# Reshaping a nanobody's interface with an archaeal Toprim protein

The starting design was a 114-residue nanobody (VHH) modelled against a Toprim domain-containing protein from Archaea.

Target sequence: MDPKETLETLNEIMDEMDKASRIMPIIVEGLKDRMALRSLGINGHIIVLNDGDTILGTCEKLAREWSAVIIFTDWDQKGGELAHALMDAMRSMEISYDSEYRANISALVKKDVKDVEGLPSLMRRMRMLSGGGRAVF

Starting design: DVQLQESGGGLVQAGGSLRLSCAASGSISSLDVMGWWRQAPGKEREFVARILDGSDTSLADSVKGRFTISIDSAENTLALQMNRLKPEDTAVYYCFAENSNEYWGQGTQVTVSS

Co-folded model of the target and the binder:
């Protein structure tokens, strides 16, 4: 994949996620993930999962305030298990969720990063490679 | 345990300017994000501007080119300079800060008359 095309697609996804986050929260695993998304221009609602809460307890808290959420856990094994557990619980409680942002970004970056925290460094590296304008050989 | 207090709101004619200030009870260096949200009557609270790590700024499209956000470390304050104000900028403006916790001010009213 051409780094310039990948970066353009990632920026488009980030712009769309930012707009969506203004009306529905993005769910991440840790504080560093929230900080990473902030650095990528996501300025809406981001909720960090609490280690002390069960999945059902988390979903109950979300349902009191939100009718829909964006699931954006890490792309490692734990993050995938959390995403599945959240989706299962939300389906059973009829809470609307989006998992496509996570899946679409994973398809672009999964060889290079395993967590949300790593996205800013990867995207900065792609910018440097694209800004150089060098021919591939 | 950070407390945020806004000041500088008021009534201004369209085309005018206001400068909002937000004083923090703790050191601003302990906050990852500081910014402003606003809420017009009957609408949801919306993002206005923020500073990340004291230097990286982002503004909502509706205020770009008109508003400037800055931090004064010596006074431990966040500022929002609002120029070329429009009636649609009328809202309660909330100071917002974030680290491991989220902090909100009580809000300051900005009213822009036509």

All structures here were computer-generated, and effects on binding were predicted from them, not measured. Residues are numbered sequentially along each chain, not by an antibody scheme.

The binder sat across a target helix and the loop after it. In CDR3, Glu98 formed salt bridges with the target's Arg34 and Arg38, while the binder's Glu102 and Asn99 also engaged Arg34, by a salt bridge and a backbone hydrogen bond respectively. Asp32 of CDR1 and Leu52 of CDR2 rested against target Met35. Along the loop, Arg50 and Ser58 of CDR2 hydrogen-bonded to target Asn43, with the framework's Trp37 and Phe47 packed nearby.

Each new design was made from the best so far, called the working design.

## CDR3 and the target's arginines

With D32F/E98D, the complex was predicted to be far looser than with the starting design. Phenylalanine replaced the aspartate beside target Met35, and the acid bridging the target's arginines became shorter. No reliable binding arrangement emerged, and the effects of the two changes could not be separated.

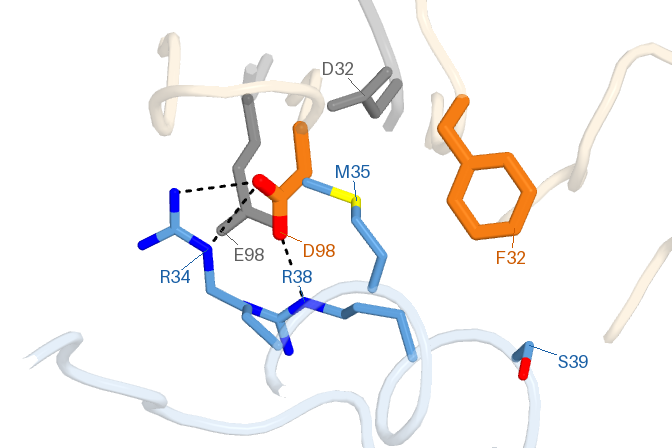
D32F/E98D is shown near target Arg34, Met35, Arg38 and Ser39, with old side chains gray, new ones orange and target residues blue. Only one of the repeated predictions is pictured each time, with dashes for its possible hydrogen bonds; the text counts only contacts that most of the models share.

The D53V/E98D variant was expected to bind far less avidly than the starting design. Asp53 of CDR2 had only grazed target Met35, whereas binder Glu98 had held both arginines. That cast suspicion on the shortened acid, but the variant could not be placed with confidence.

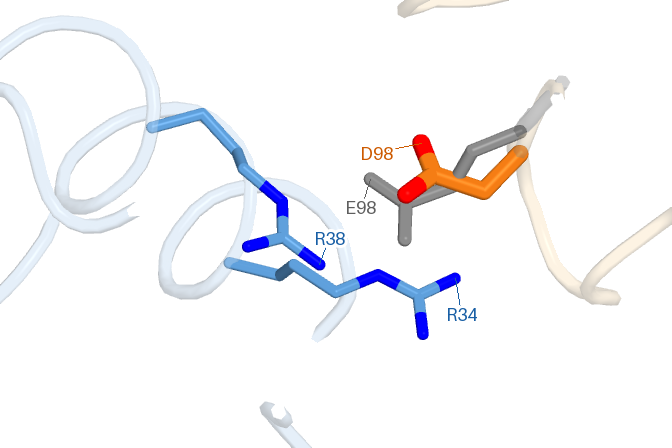
E98D is shown with target Arg34 and Arg38.

The binder with E102Q was predicted to bind more avidly and became the working design. Its CDR3 glutamine lay against target Arg34 instead of forming a salt bridge, and the backbone of binder Ser100 gained a hydrogen bond to that arginine. A neutral side chain of similar size may have let the loop settle more favorably.

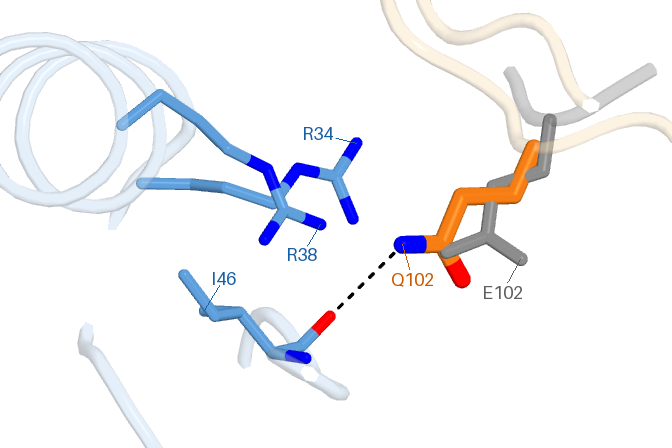
E102Q is shown with target Arg34, Arg38 and Ile46.

For E98H, computed binding deteriorated sharply. Histidine lacks the negative charge with which binder Glu98 had paired with target Arg34 and Arg38, which may be why no dependable pose was found.

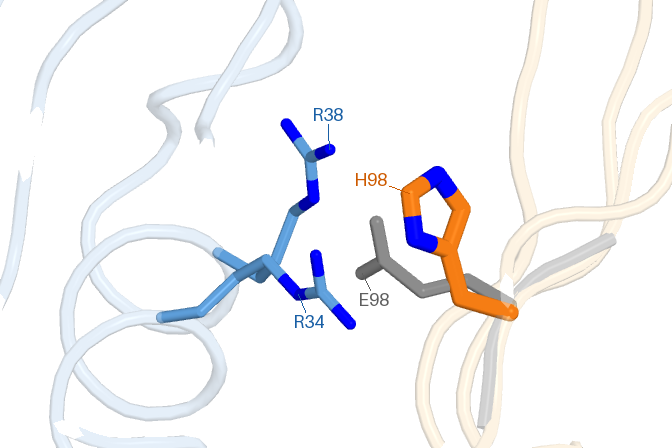
E98H is laid onto the earlier design's pose beside target Arg34 and Arg38.

With Q102Y in place, the binder was predicted to fall far short of the working design. The tyrosine kept the packing against target Arg34 and added hydrogen bonds to it and to the backbone of target Ile46, but binder Ser100 lost its backbone bond to Arg34. The bulky ring may have disturbed CDR3, although the contacts did not clearly explain so large a drop.

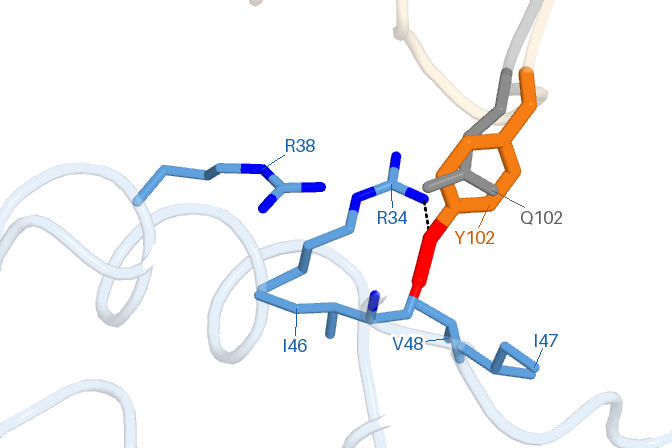
Q102Y is shown with target Arg34, Arg38, Ile46, Ile47 and Val48.

The complex bearing E98Q was modelled as far looser than the working design's, and its geometry was uncertain. Glutamine keeps glutamate's length but cannot form salt bridges, suggesting that the target's arginines needed a charge at this position.

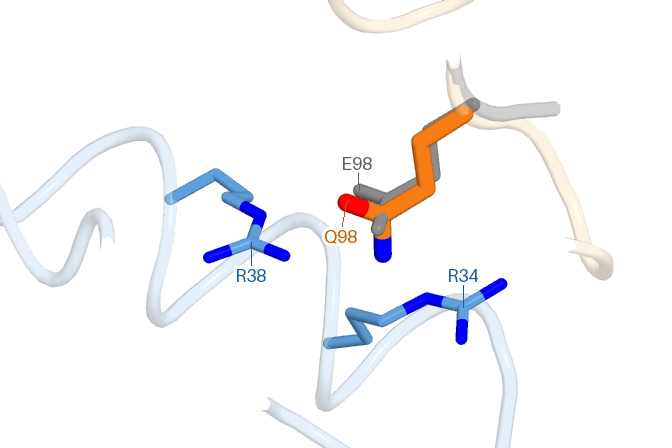
E98Q is overlaid on the earlier design's pose, with target Arg34 and Arg38.

## CDR1, CDR3 and the helix around target Met35

The D32F/S58N variant was expected to bind far less avidly than the working design. It put a nonpolar ring where aspartate had met target Met35, and a larger amide where serine had bonded to target Asn43. No trustworthy pose resulted, and either change could have been responsible.

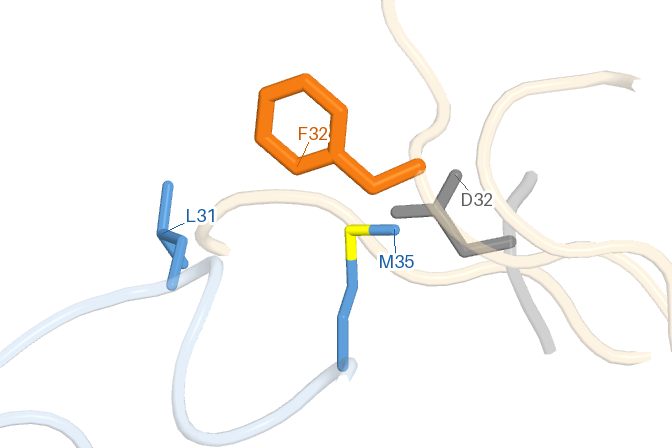
D32F is shown with target Leu31 and Met35.

The binder with D32Y/N99D was predicted to bind more avidly, and both changes joined E102Q in the working design. Tyr32 stayed against target Met35 and added a hydrogen bond to its backbone. In CDR3, Asp99 only brushed target Arg34, and the backbone bonds from binder positions 99 and 100 to that arginine disappeared. Tyrosine offers both a packing surface and a hydroxyl, a plausible advantage here, but neither change was tested alone.

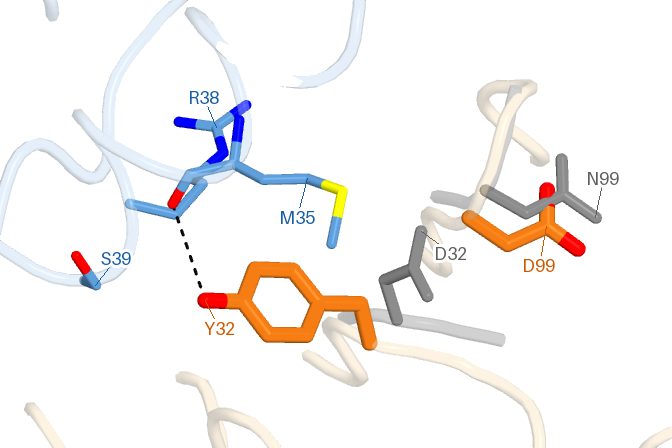
D32Y/N99D is shown with target Met35, Arg38 and Ser39.

For Q102W, predicted binding fell steeply. Binder Gln102 had by now been touching target Arg34 and bonding to the backbone of target Ile46, while the tryptophan variant had no convincing placement. As with tyrosine, a large ring seemed to fit poorly here.

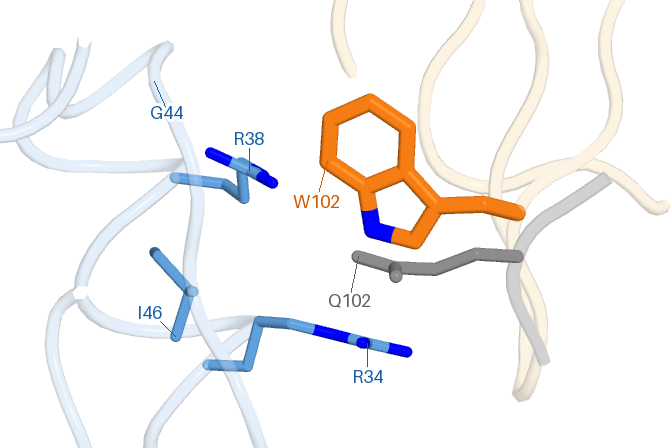
Q102W is shown with target Arg34, Arg38, Gly44 and Ile46.

## CDR2 and the base of CDR3

With R50Q in place, the binder was predicted to underperform the working design by a wide margin. Like arginine, the CDR2 glutamine packed against target Asn43 and hydrogen-bonded to it, but binder Ser58 lost its own bond to Asn43. The longer arginine may have helped to position its neighbors along the target loop.

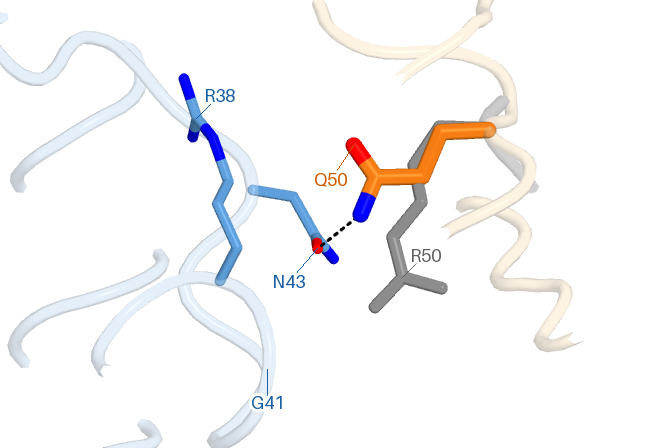
R50Q is shown with target Arg38, Gly41 and Asn43.

When E98Q was tried on this newer working design, the computed complex was again far looser, with no reliable pose. The intervening changes had apparently not reduced the need for salt bridges to target Arg34 and Arg38.

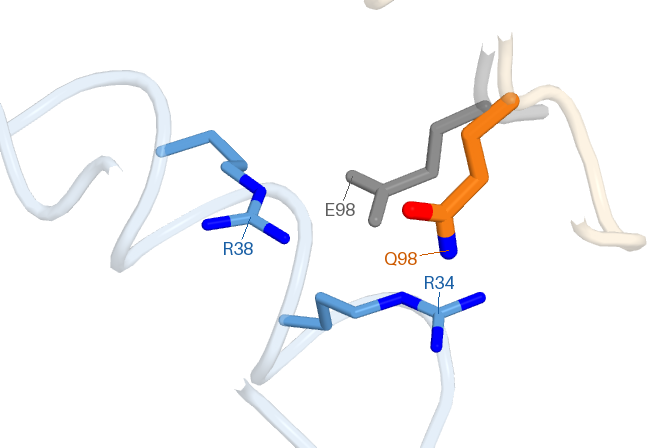
E98Q is superimposed on the earlier design's pose near target Arg34 and Arg38.

The F96N variant was expected to bind far less avidly than the working design. Phe96, at the base of CDR3, had scarcely reached target Arg38, and asparagine made no lasting target contact. Elsewhere, binder Tyr32 and Gln102 lost their bonds to the backbones of target Met35 and Ile46, respectively. The ring may therefore have supported the binding loops from beneath.

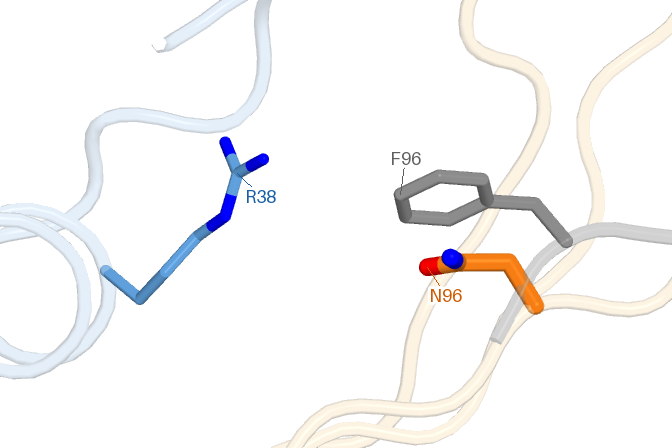
F96N is shown with target Arg38.

The binder with R50S/E98D was predicted to bind far more weakly than the working design. Both side chains became shorter, one facing target Asn43 and the other the target's arginines. Lost reach was plausible at either site, but the pose was too uncertain to tell.

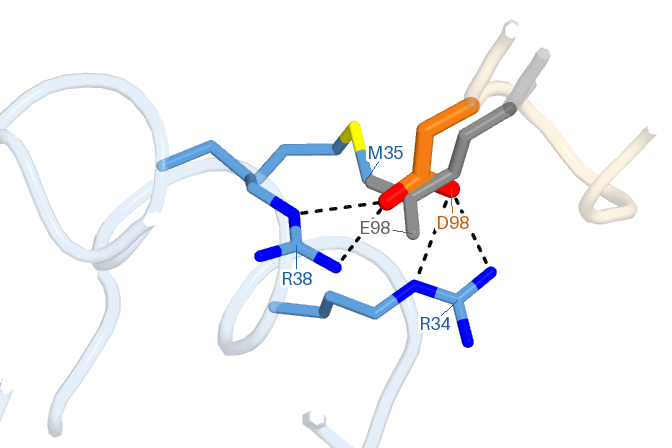
E98D is shown with target Arg34, Met35 and Arg38.

For E98D alone, modelled binding also deteriorated greatly, and no clear pose emerged. Aspartate keeps the charge but is one methylene shorter, so bridging target Arg34 and Arg38 probably required glutamate's length too. This change could have sufficed to weaken the earlier pairs containing it.

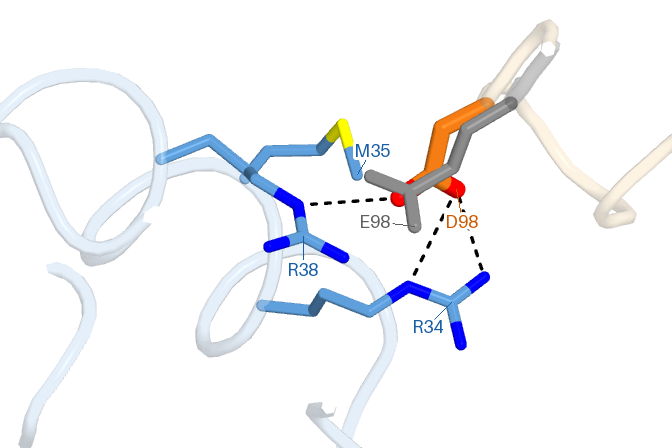
E98D is shown beside target Arg34, Met35 and Arg38.

## The CDR3 tip and the other loops

With S100P in place, the binder was predicted to outbind the working design, and the change was kept. Serine had only skimmed target Leu31 and Arg34. Proline nestled against target Leu31 and Met35, and its backbone hydrogen-bonded to Arg34. Binder Glu98 gained packing against target Arg38, although binder Gln102 lost its bond to target Ile46. The rigid, nonpolar ring probably suited this hydrophobic patch and may have steadied the loop.

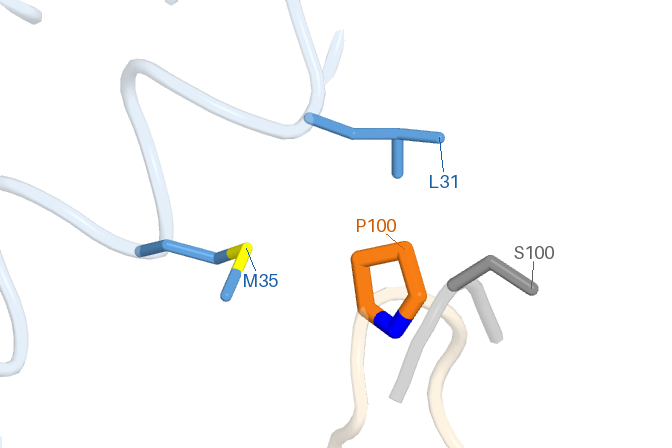
S100P is shown with target Leu31 and Met35.

The complex bearing V33E/R50S was computed to be far looser than the new working design's. Val33 of CDR1 had leaned on target Arg38, whereas glutamate formed a salt bridge with target Arg34. Binder Ser50 kept none of arginine's hold on target Asn43, and the nanobody sat differently. The new charge pair apparently did not make up for what was lost.

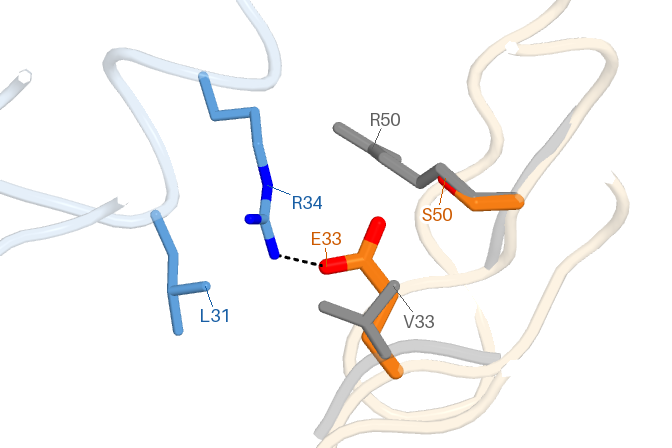
V33E/R50S is shown with target Leu31 and Arg34, the old binder laid onto the new pose.

The R50F/P100V variant was expected to bind far less avidly than the working design. Phenylalanine's side chain could not replace the hydrogen bond to target Asn43, and valine lacked proline's constraint on CDR3. The variant found no dependable pose, and neither change could be singled out.

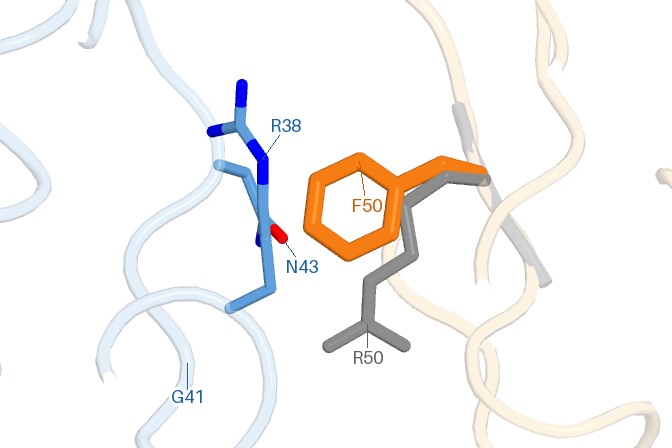
R50F is laid onto the earlier design's pose, with target Arg38, Gly41 and Asn43.

The binder with P100E was predicted to bind less avidly than the working design, which was retained. Glutamate kept the contact with target Leu31 and the backbone bond to target Arg34, but lost target Met35, and binder Glu98 no longer packed against target Arg38. A flexible, charged side chain probably covered the nonpolar patch less well.

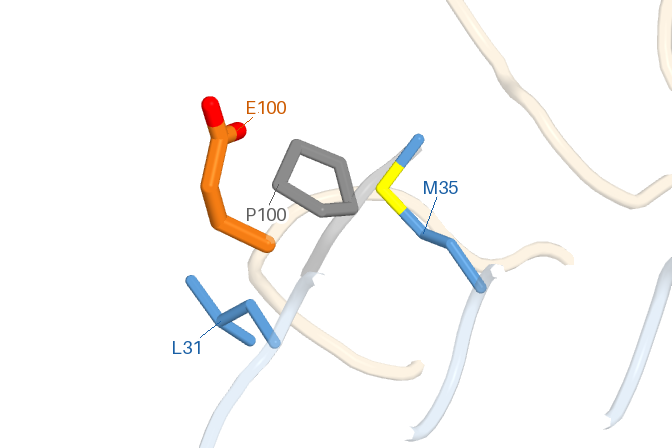
P100E is shown with target Leu31 and Met35.

## The whole interface

The best design carried D32Y/N99D/S100P/E102Q. Its interface was confidently modelled, and it was predicted to bind far better than the starting design.

Final design: DVQLQESGGGLVQAGGSLRLSCAASGSISSLYVMGWWRQAPGKEREFVARILDGSDTSLADSVKGRFTISIDSAENTLALQMNRLKPEDTAVYYCFAEDPNQYWGQGTQVTVSS

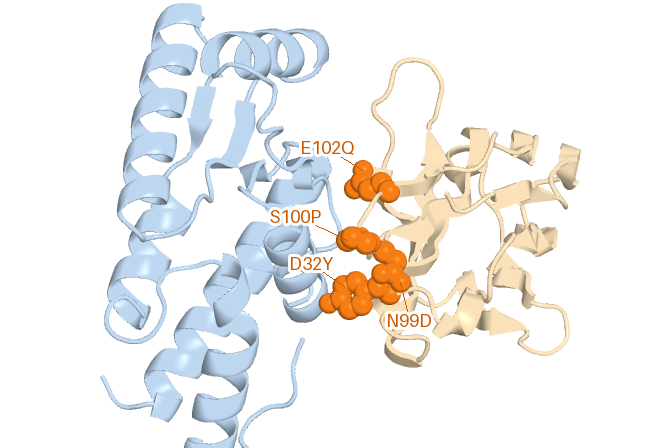
The whole final complex is shown with the target pale blue, the binder pale orange and side chains that differ from the start as orange spheres.

Against this target, the predictions favored glutamate at binder position 98, with both the charge and the reach to bridge target Arg34 and Arg38. Around it, they favored proline at 100 against target Leu31 and Met35, and neutral glutamine at 102. Tyrosine at 32, packed and hydrogen-bonded to target Met35, was favored together with aspartate at 99. The binder's Arg50 and Ser58 held target Asn43, its Phe96 appeared to brace the loops, and its Val33, Trp37, Phe47 and Leu52 supplied nonpolar packing.

The predictions argued against shortening or neutralizing the binder's Glu98, replacing its Arg50, trading its Phe96 for a small polar residue, or placing a large aromatic at 102 or glutamate at 100.